# Tuning a nanobody against SepF

The surface this nanobody covered on SepF, a cell division protein from Acaryochloris, spanned one side of a helix, neighboring strands and loops near the end of the chain. It mixed acidic side chains with hydrophobic patches and exposed backbone.

Target sequence: MDNIIPLFGTSQPEIKVVKPSSFEEAQQAVDHLKSGCLVMCNVSELPFKLAQRIIDFLSGSIDILSGDVVKVGSGVFLYSLTEIEVAGFQDQRSA

Starting nanobody: EVQLVESGGGVVQPGGSLRLSCVASRIFFTLRRVAWYRQTPGNQRDWLATINRRGSTTYADSVKGRFTVSRDNAKNTVYLQMNSLRPEDTALYYCRDLSFGYWGQGTLVTVSS

In silico complex, binder last:
């Protein structure tokens, strides 16, 4: 029988908003992901090369964790350990 | 920056088949969510199909049953198999990475009677 569906209580997962300026701060973002948070990473004010290195690091890290990433704005990325469901993919006909 | 690259377009007769491919221009860019679109002159790009990283797919009604999107993760490649082609399928076909929003430049498919 199956009332085993969850309920977990819960859960609004916490979203951590981060603006890293170094790899140490990008490592802290990975720690938030490991603890079950979603991470919204904003690199929009960084030089292009540093921003790219941080996003490549986080995106590689999330791939190893079997998680997911999506760009949600210019220079802003959402990372999660679970698949991110983004409404409207089918409706992006004009983009 | 990353661009996607489509290939496999060409000229076929009605009822024919083509298989399009989509790859990323950077070797280390993983394709995750990829959609196919097409565009005829004077019109906006029309969404056709989407595949997520795990292979789950959705299709526009206009192509359901004739087009199949698939992927080969070892080759980091997404495919569009187009069967039972009709003259109205003539268009420029694009792939797009939906996680980051990158586009390809398109590959032309012409179905001529």
């Amino acid at each position: 029988m199956d009332n085993i569906i969850p309920l977990f209580g819960t859960s609004q997962p916490e979203i951590k908003v981060v603006k890293p300026s170094s790899f140490e701060e990008a490592q802290q973002a990975v720690d938030h992901l490991k603890s079950g948070c979603l991470v919204m990473c904003n690199v929009s004010e960084l030089p292009f090369k540093l921003a790219q290195r941080i996003i490549d690091f986080l995106s590689g890290s999330i791939d190893i964790l079997s998680g997911d990433v999506v760009k949600v704005g210019s220079g802003v990325f959402l990372y999660s350990l679970t698949e991110i469901e983004v409404a409207g993919f089918q409706d992006q006909r004009s983009a | 920056e990353v661009q996607l690259v489509e290939s496999g377009g060409g000229v076929v007769q009605p009822g024919g088949s083509l298989r399009l491919s989509c790859v990323a221009s950077r070797i280390f860019f993983t394709l995750r969510r990829v959609a196919w679109y097409r565009q005829t002159p004077g019109n906006q790009r029309d969404w056709l199909a989407t595949i997520n990283r795990r292979g789950s797919t959705t299709y526009a009604d206009s192509v359901k049953g004739r087009f199949t999107v698939s992927r080969d993760n070892a080759k980091n490649t997404v495919y569009l198999q187009m069967n039972s082609l009709r003259p109205e399928d003539t268009a420029l076909y694009y792939c797009r990475d939906l996680s980051f929003g990158y586009w390809g430049q398109g590959t032309l498919v012409t179905v001529s009677s």

All structures and binding effects here came from computer predictions, not from experiments. Residues are numbered sequentially along each chain, without an antibody numbering scheme. Each variant was built on the best design so far and compared with it.

## 1. T50->F

Binder T50, in CDR2, had no lasting contact with the target. Phenylalanine was predicted to leave binding about the same and was not kept. The ring found no partner either, while binder R53 lost its salt bridge to target D63 and binder S99 its hydrogen bond to the target V69 backbone.

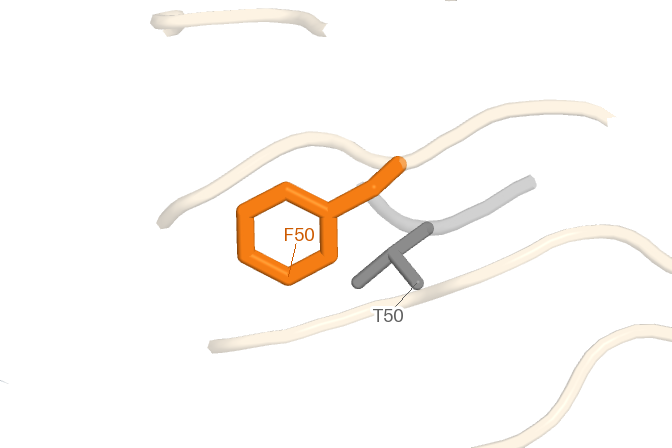
T50->F, with the old side chain gray, the new one orange and no target residue (otherwise blue) close enough to draw. Throughout, dashed lines are the polar contacts of just the one model drawn; only those that persist from model to model count as bonds in the text.

## 2. T58->I + R96->K

Binder T58 in CDR2 had no regular partner, and R96 in CDR3 only grazed target Q92. The pair was expected to make little difference and was set aside. The isoleucine just brushed target Q90 and the lysine target Q92, though binder T30 gained contact with target D63.

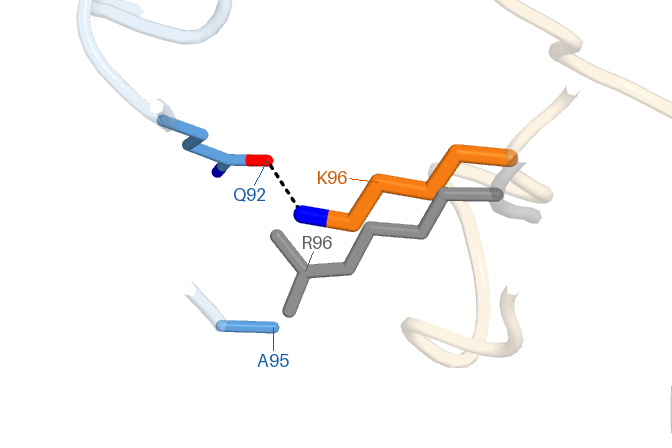
R96->K near target Q92 and A95.

## 3. R33->Y + F100->L

In CDR1, binder R33 formed a salt bridge with target D68 and a hydrogen bond to the target I84 backbone. F100 in CDR3 lay against target I55, V69 and F77. These mutations were predicted to weaken binding and were dropped. The complex could not be modelled reliably. Losing the charge, shrinking the hydrophobic side chain or both could have been responsible.

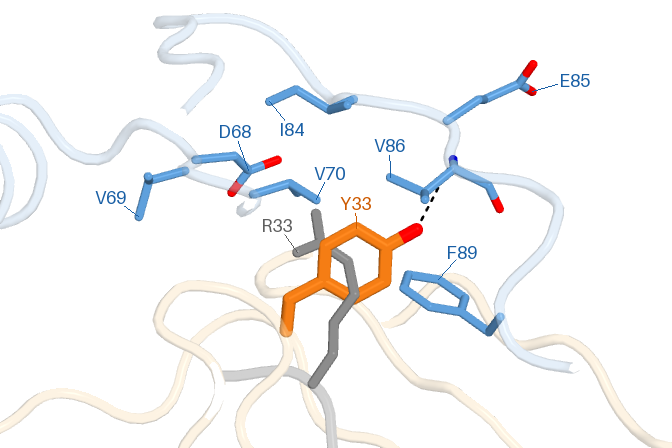
R33->Y near target D68, V70 and I84.

## 4. L98->I

Binder L98 in CDR3 made only glancing contact with target V70, F89 and Q92. Isoleucine was predicted to strengthen binding, making this the best design so far.

I98 settled against target F89, as did binder T50, and framework Y37 hydrogen-bonded to the F89 backbone. Binder Q44 also met target R93, while binder S99 lost its bond to target V69. Isoleucine branches closer to the backbone than leucine, a shape that probably seated F89 better.

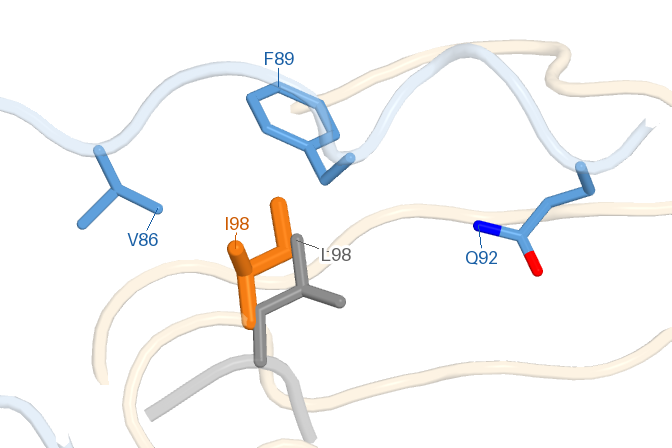
L98->I near target V86, F89 and Q92.

## 5. R33->K + T50->F

Binder R33 now paired with target D68 and E83, bonded to the target I84 backbone and touched target V86. Binder T50 rested on target F89. The combination was expected to help and was carried forward.

K33 kept all of arginine's contacts and added target V70. F50 lay against target F89, joined by binder A35, and binder R54 bonded to the target S66 backbone. Unlike in variant 1, the ring had a partner, although the gain could have come from either mutation.

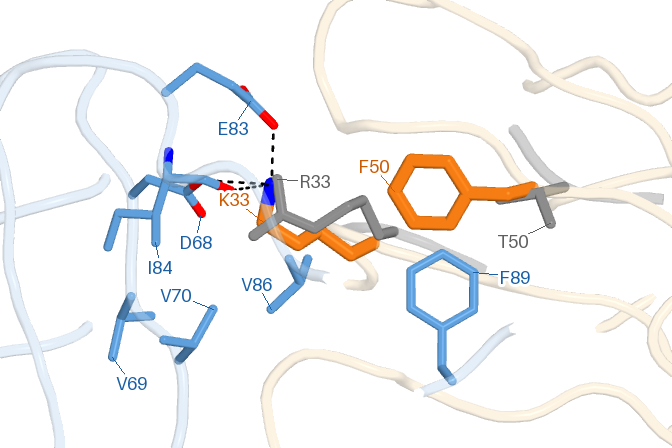
R33->K + T50->F near target D68, V70, E83 and F89.

## 6. K33->S + T58->S

Binder K33 linked target D68, V70, E83, I84 and V86, whereas T58 had no regular partner. The two serines were expected to hurt and were rejected. Neither engaged the target. Binder N52 also lost close contact with target E83, though binder R53 gained a bond to the target G67 backbone. Serine at 33 was probably too short, and lacked the charge, to replace lysine.

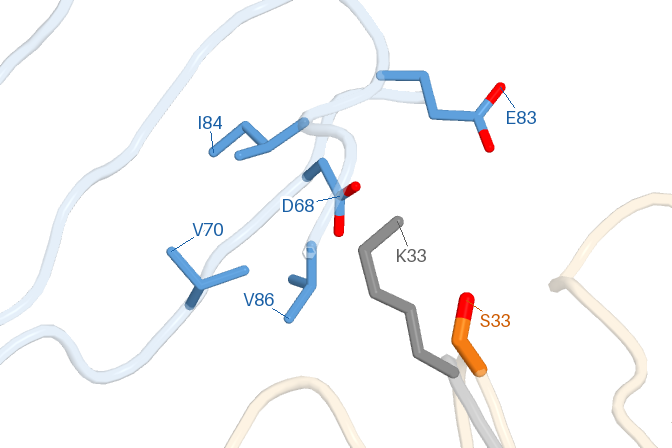
K33->S near target D68, V70, E83, I84 and V86.

## 7. F50->I + R53->Y

Binder F50 sat against target F89, and R53 in CDR2 formed a salt bridge with target D63. Binding was predicted to weaken, so neither mutation stayed. I50 still reached F89, but binder A35 no longer did, and Y53 found no partner. A new contact between binder R45 and target Q92 apparently did not make up for these losses.

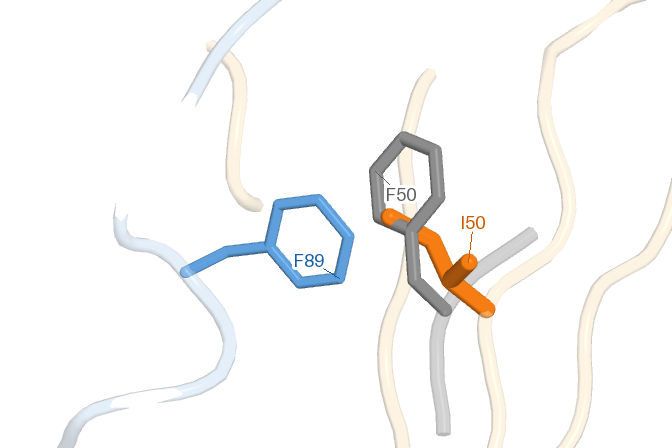
F50->I beside target F89.

## 8. F29->Y + R96->K

Binder F29 in CDR1 made no lasting target contact, and R96 only skimmed target F89. Together the mutations were predicted to strengthen binding, and this became the best design so far. K96 hydrogen-bonded to target Q92, while Y29 stayed unengaged. That bond may have contributed, but lysine had brought no gain in variant 2, and neither mutation was tested alone.

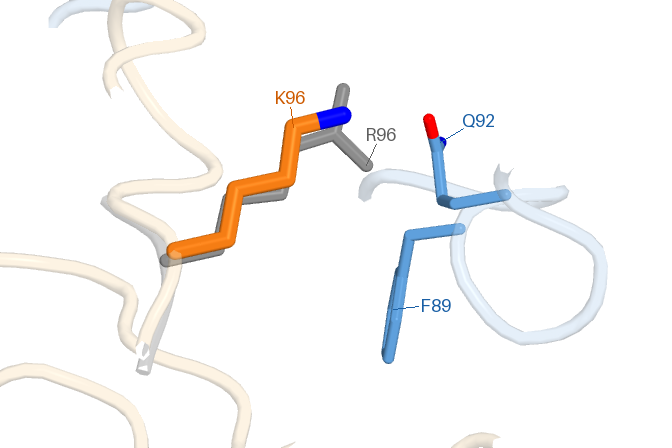
R96->K near target F89 and Q92.

## 9. F50->M + R54->T

Binder F50 touched target F89, and R54 in CDR2 bonded to the target S66 backbone. This variant was expected to hurt and was discarded. M50 kept the F89 contact, but T54 reached nothing. Binder A35 lost target F89 and binder K33 lost target V70. Flexible methionine may have supported the pocket less well than a ring, or the missing hydrogen bond may have mattered.

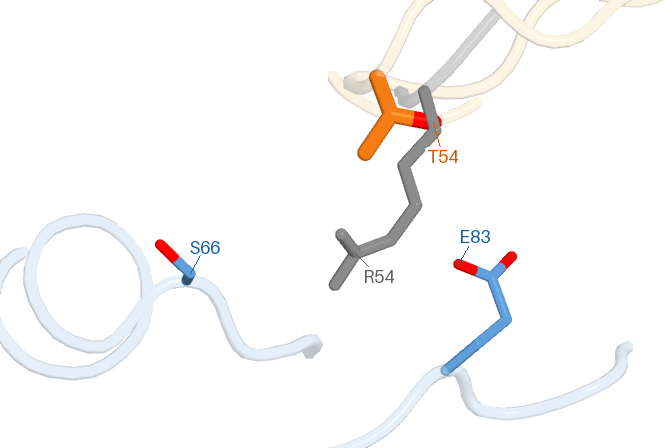
R54->T near target S66 and E83.

## 10. R54->K + I98->N

Binder R54 held the target S66 backbone, and I98 nestled against target V86 and F89. The pair was predicted to weaken binding sharply and was not kept. Both new residues lacked partners and the nanobody moved on the target. Binder K33 lost target V70, E83 and V86, while binder S99 regained its bond to target V69. Polar asparagine was probably a poor match for the hydrophobic patch, though R54->K may have shared the blame.

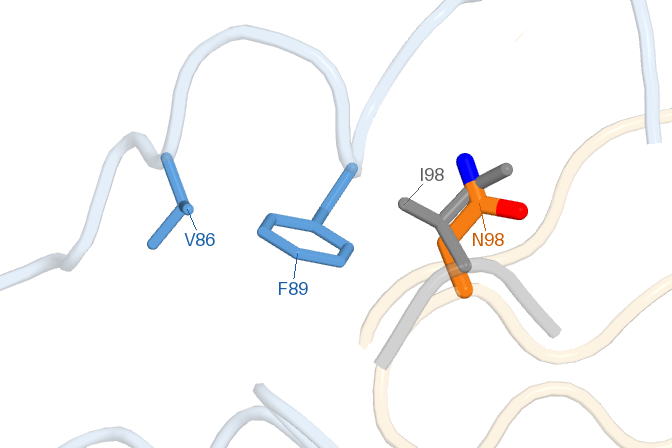
I98->N near target V86 and F89.

## 11. K33->S + K96->R

Binder K33 held its network around target D68 and E83, and K96 bonded to target Q92. Replacing both was expected to hurt badly, so the lysines stayed. S33 again made no lasting contact, and R96 only brushed target F89 and Q92. New bonds from binder R53 and S99 to the target backbone at G67 and V69 seemed poor compensation.

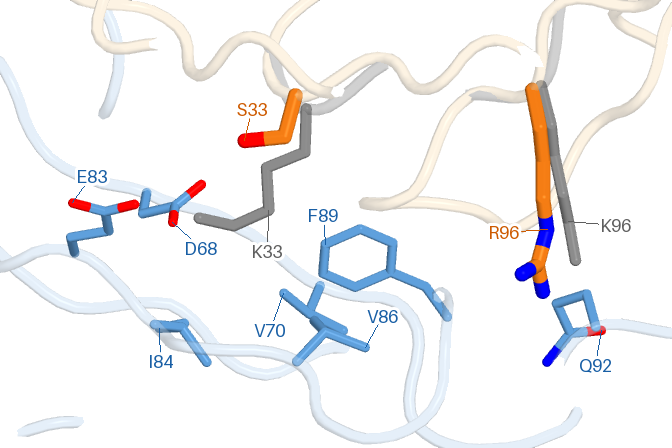
K33->S + K96->R near target D68, E83, F89 and Q92.

## 12. R53->F

Binder R53 lay against target D63 and formed a salt bridge with it. Phenylalanine was predicted to weaken binding and was rejected. Like tyrosine in variant 7, it found no partner, and binder F100 also lost target I55. This single mutation suggested that the acidic site suited a positive charge better than an aromatic ring.

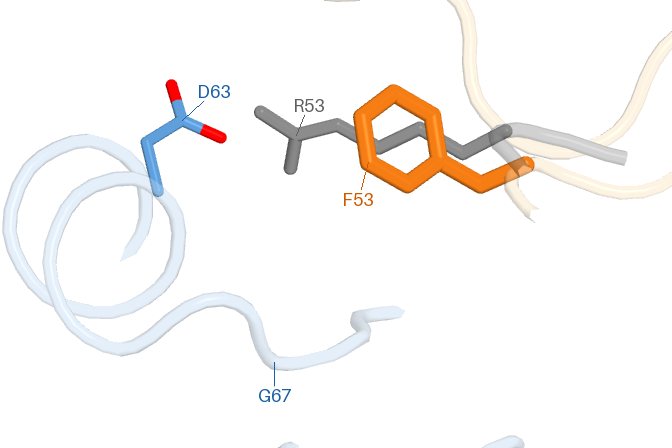
R53->F near target D63 and G67.

## 13. T30->V + K96->R

Binder T30 in CDR1 hydrogen-bonded to target D63, and K96 to target Q92. Predicted binding hardly changed, and the best design so far stood. Both bonds disappeared, leaving V30 grazing target D63 and R96 grazing target F89. Neither bond seemed essential, which cast doubt on lysine's role in variant 8.

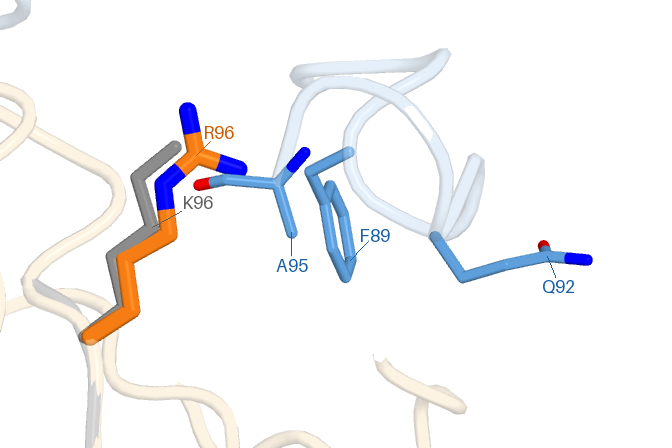
K96->R near target F89, Q92 and A95.

## 14. R26->I + S99->G

Binder R26 in CDR1 formed a salt bridge with target D56, and S99 in CDR3 shared a backbone-to-backbone hydrogen bond with target K71. The mutations were expected to hurt severely and were dropped. I26 lost the salt bridge, while G99 kept the backbone bond. The missing charge, a floppier glycine-containing loop or both could explain the cost.

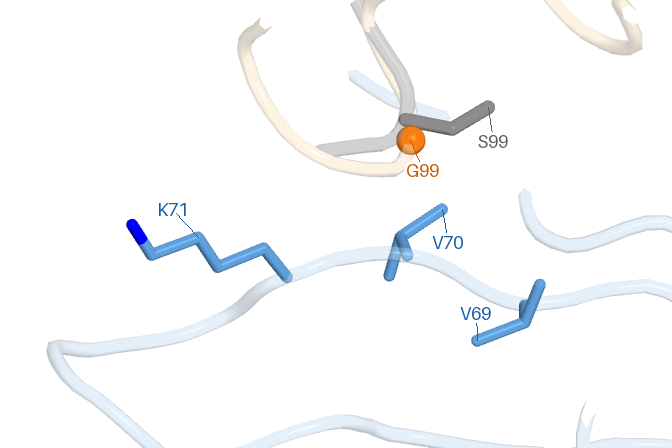
S99->G near target V69, V70 and K71.

## 15. R54->N + I98->L

Binder R54 bonded to the target S66 backbone, and I98 contacted target V86 and F89. This pair was predicted to weaken binding greatly and was abandoned. No dependable arrangement of the complex emerged, so contacts could not explain the result. It did agree with variant 4's preference for isoleucine over leucine.

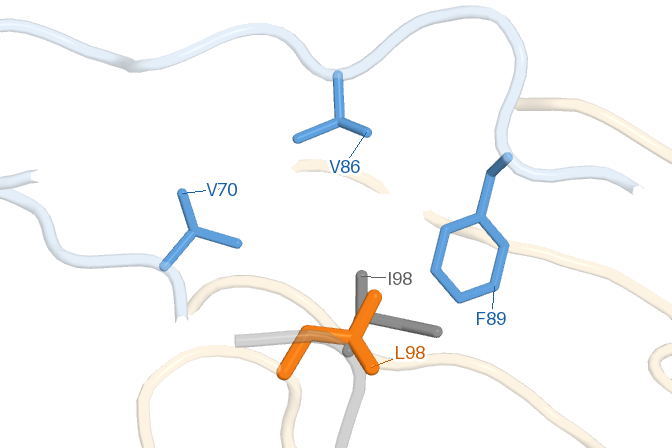
I98->L near target V70, V86 and F89.

## 16. F50->T + I98->L

Binder F50 and I98 both touched target F89, with I98 also reaching target V86. Restoring the original residues was expected to hurt a great deal, so both stayed as they were.

T50 lost contact, L98 merely skimmed target V70, and the nanobody shifted. Binder S99 engaged target V69, but binder R26 lost target D56, and binder K33 lost target D68 and V70. The fit around F89 probably helped align these other contacts.

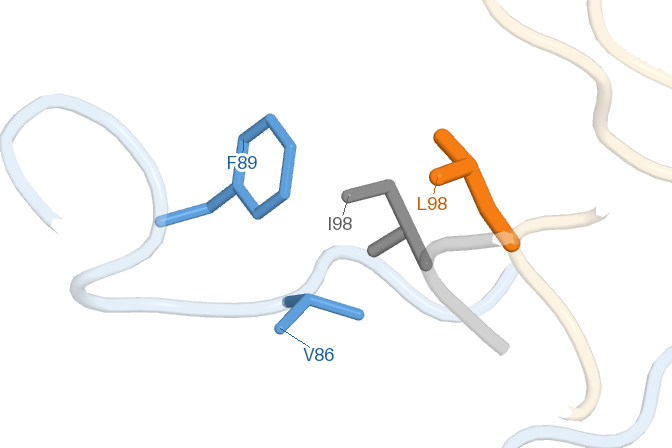
I98->L near target V86 and F89.

## 17. A35->W + S99->Q

Binder A35 in CDR1 touched target F89, and S99 bonded through its backbone to target K71. Binding was predicted to weaken substantially, and the variant was discarded. The modelled complex was too uncertain to read, but either larger side chain could have crowded the interface.

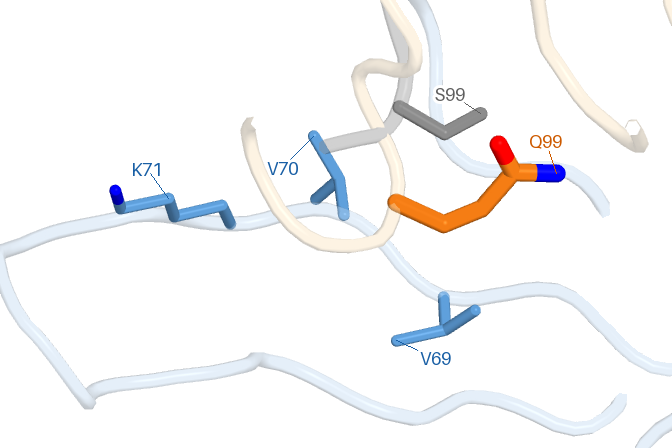
S99->Q near target V69, V70 and K71.

## 18. K96->S + S99->Y

Binder K96 hydrogen-bonded to target Q92, and S99 to the target K71 backbone. These mutations were expected to hurt heavily and were not adopted. Again, no trustworthy placement was found. Tyrosine may have been too bulky beside the target strand, though its effect could not be separated from shortening residue 96.

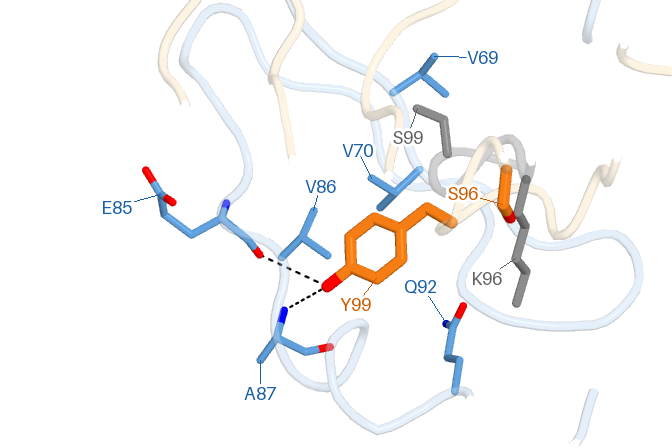
K96->S + S99->Y near target V69, V70, V86 and Q92.

## What SepF wants from a binder

The best design overall was variant 8, carrying F29->Y + R33->K + T50->F + R96->K + L98->I. It was predicted to bind far more strongly than the starting nanobody, with a confidently modelled interface.

Final nanobody: EVQLVESGGGVVQPGGSLRLSCVASRIFYTLRKVAWYRQTPGNQRDWLAFINRRGSTTYADSVKGRFTVSRDNAKNTVYLQMNSLRPEDTALYYCKDISFGYWGQGTLVTVSS

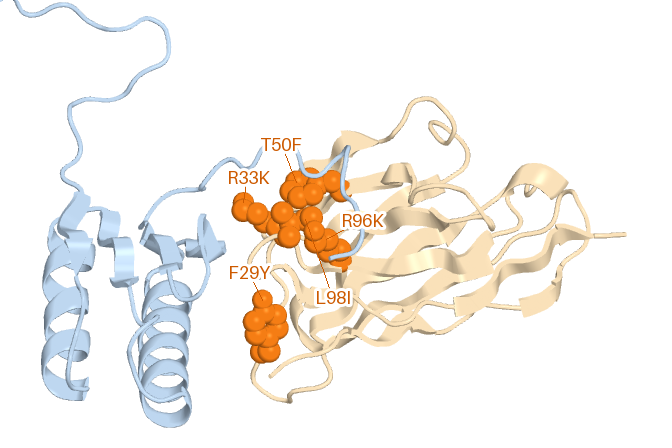
The final complex, with the target pale blue, the binder pale orange and the mutated side chains as orange spheres.

The predictions favored a snug hydrophobic seat for target F89. Binder I98 had the clearest support, with F50, small A35 and framework Y37 and W47 completing the site. Binder F100 covered a second patch at target I55, V69 and F77.

They also favored long, positive side chains facing the target's acids: binder K33 at D68 and E83, R32 and R53 at D63, and R26 at D56. Of these, only R53 was tested alone. Binder R54 and S99 bonded to the target backbone, and every variant replacing them fared worse, always alongside another mutation. The bonds from binder T30 and K96 looked more dispensable.

The predictions argued against leucine or asparagine at binder position 98, aromatic rings at 53 and uncharged residues at 33, and more tentatively against extra bulk at 35 or 99.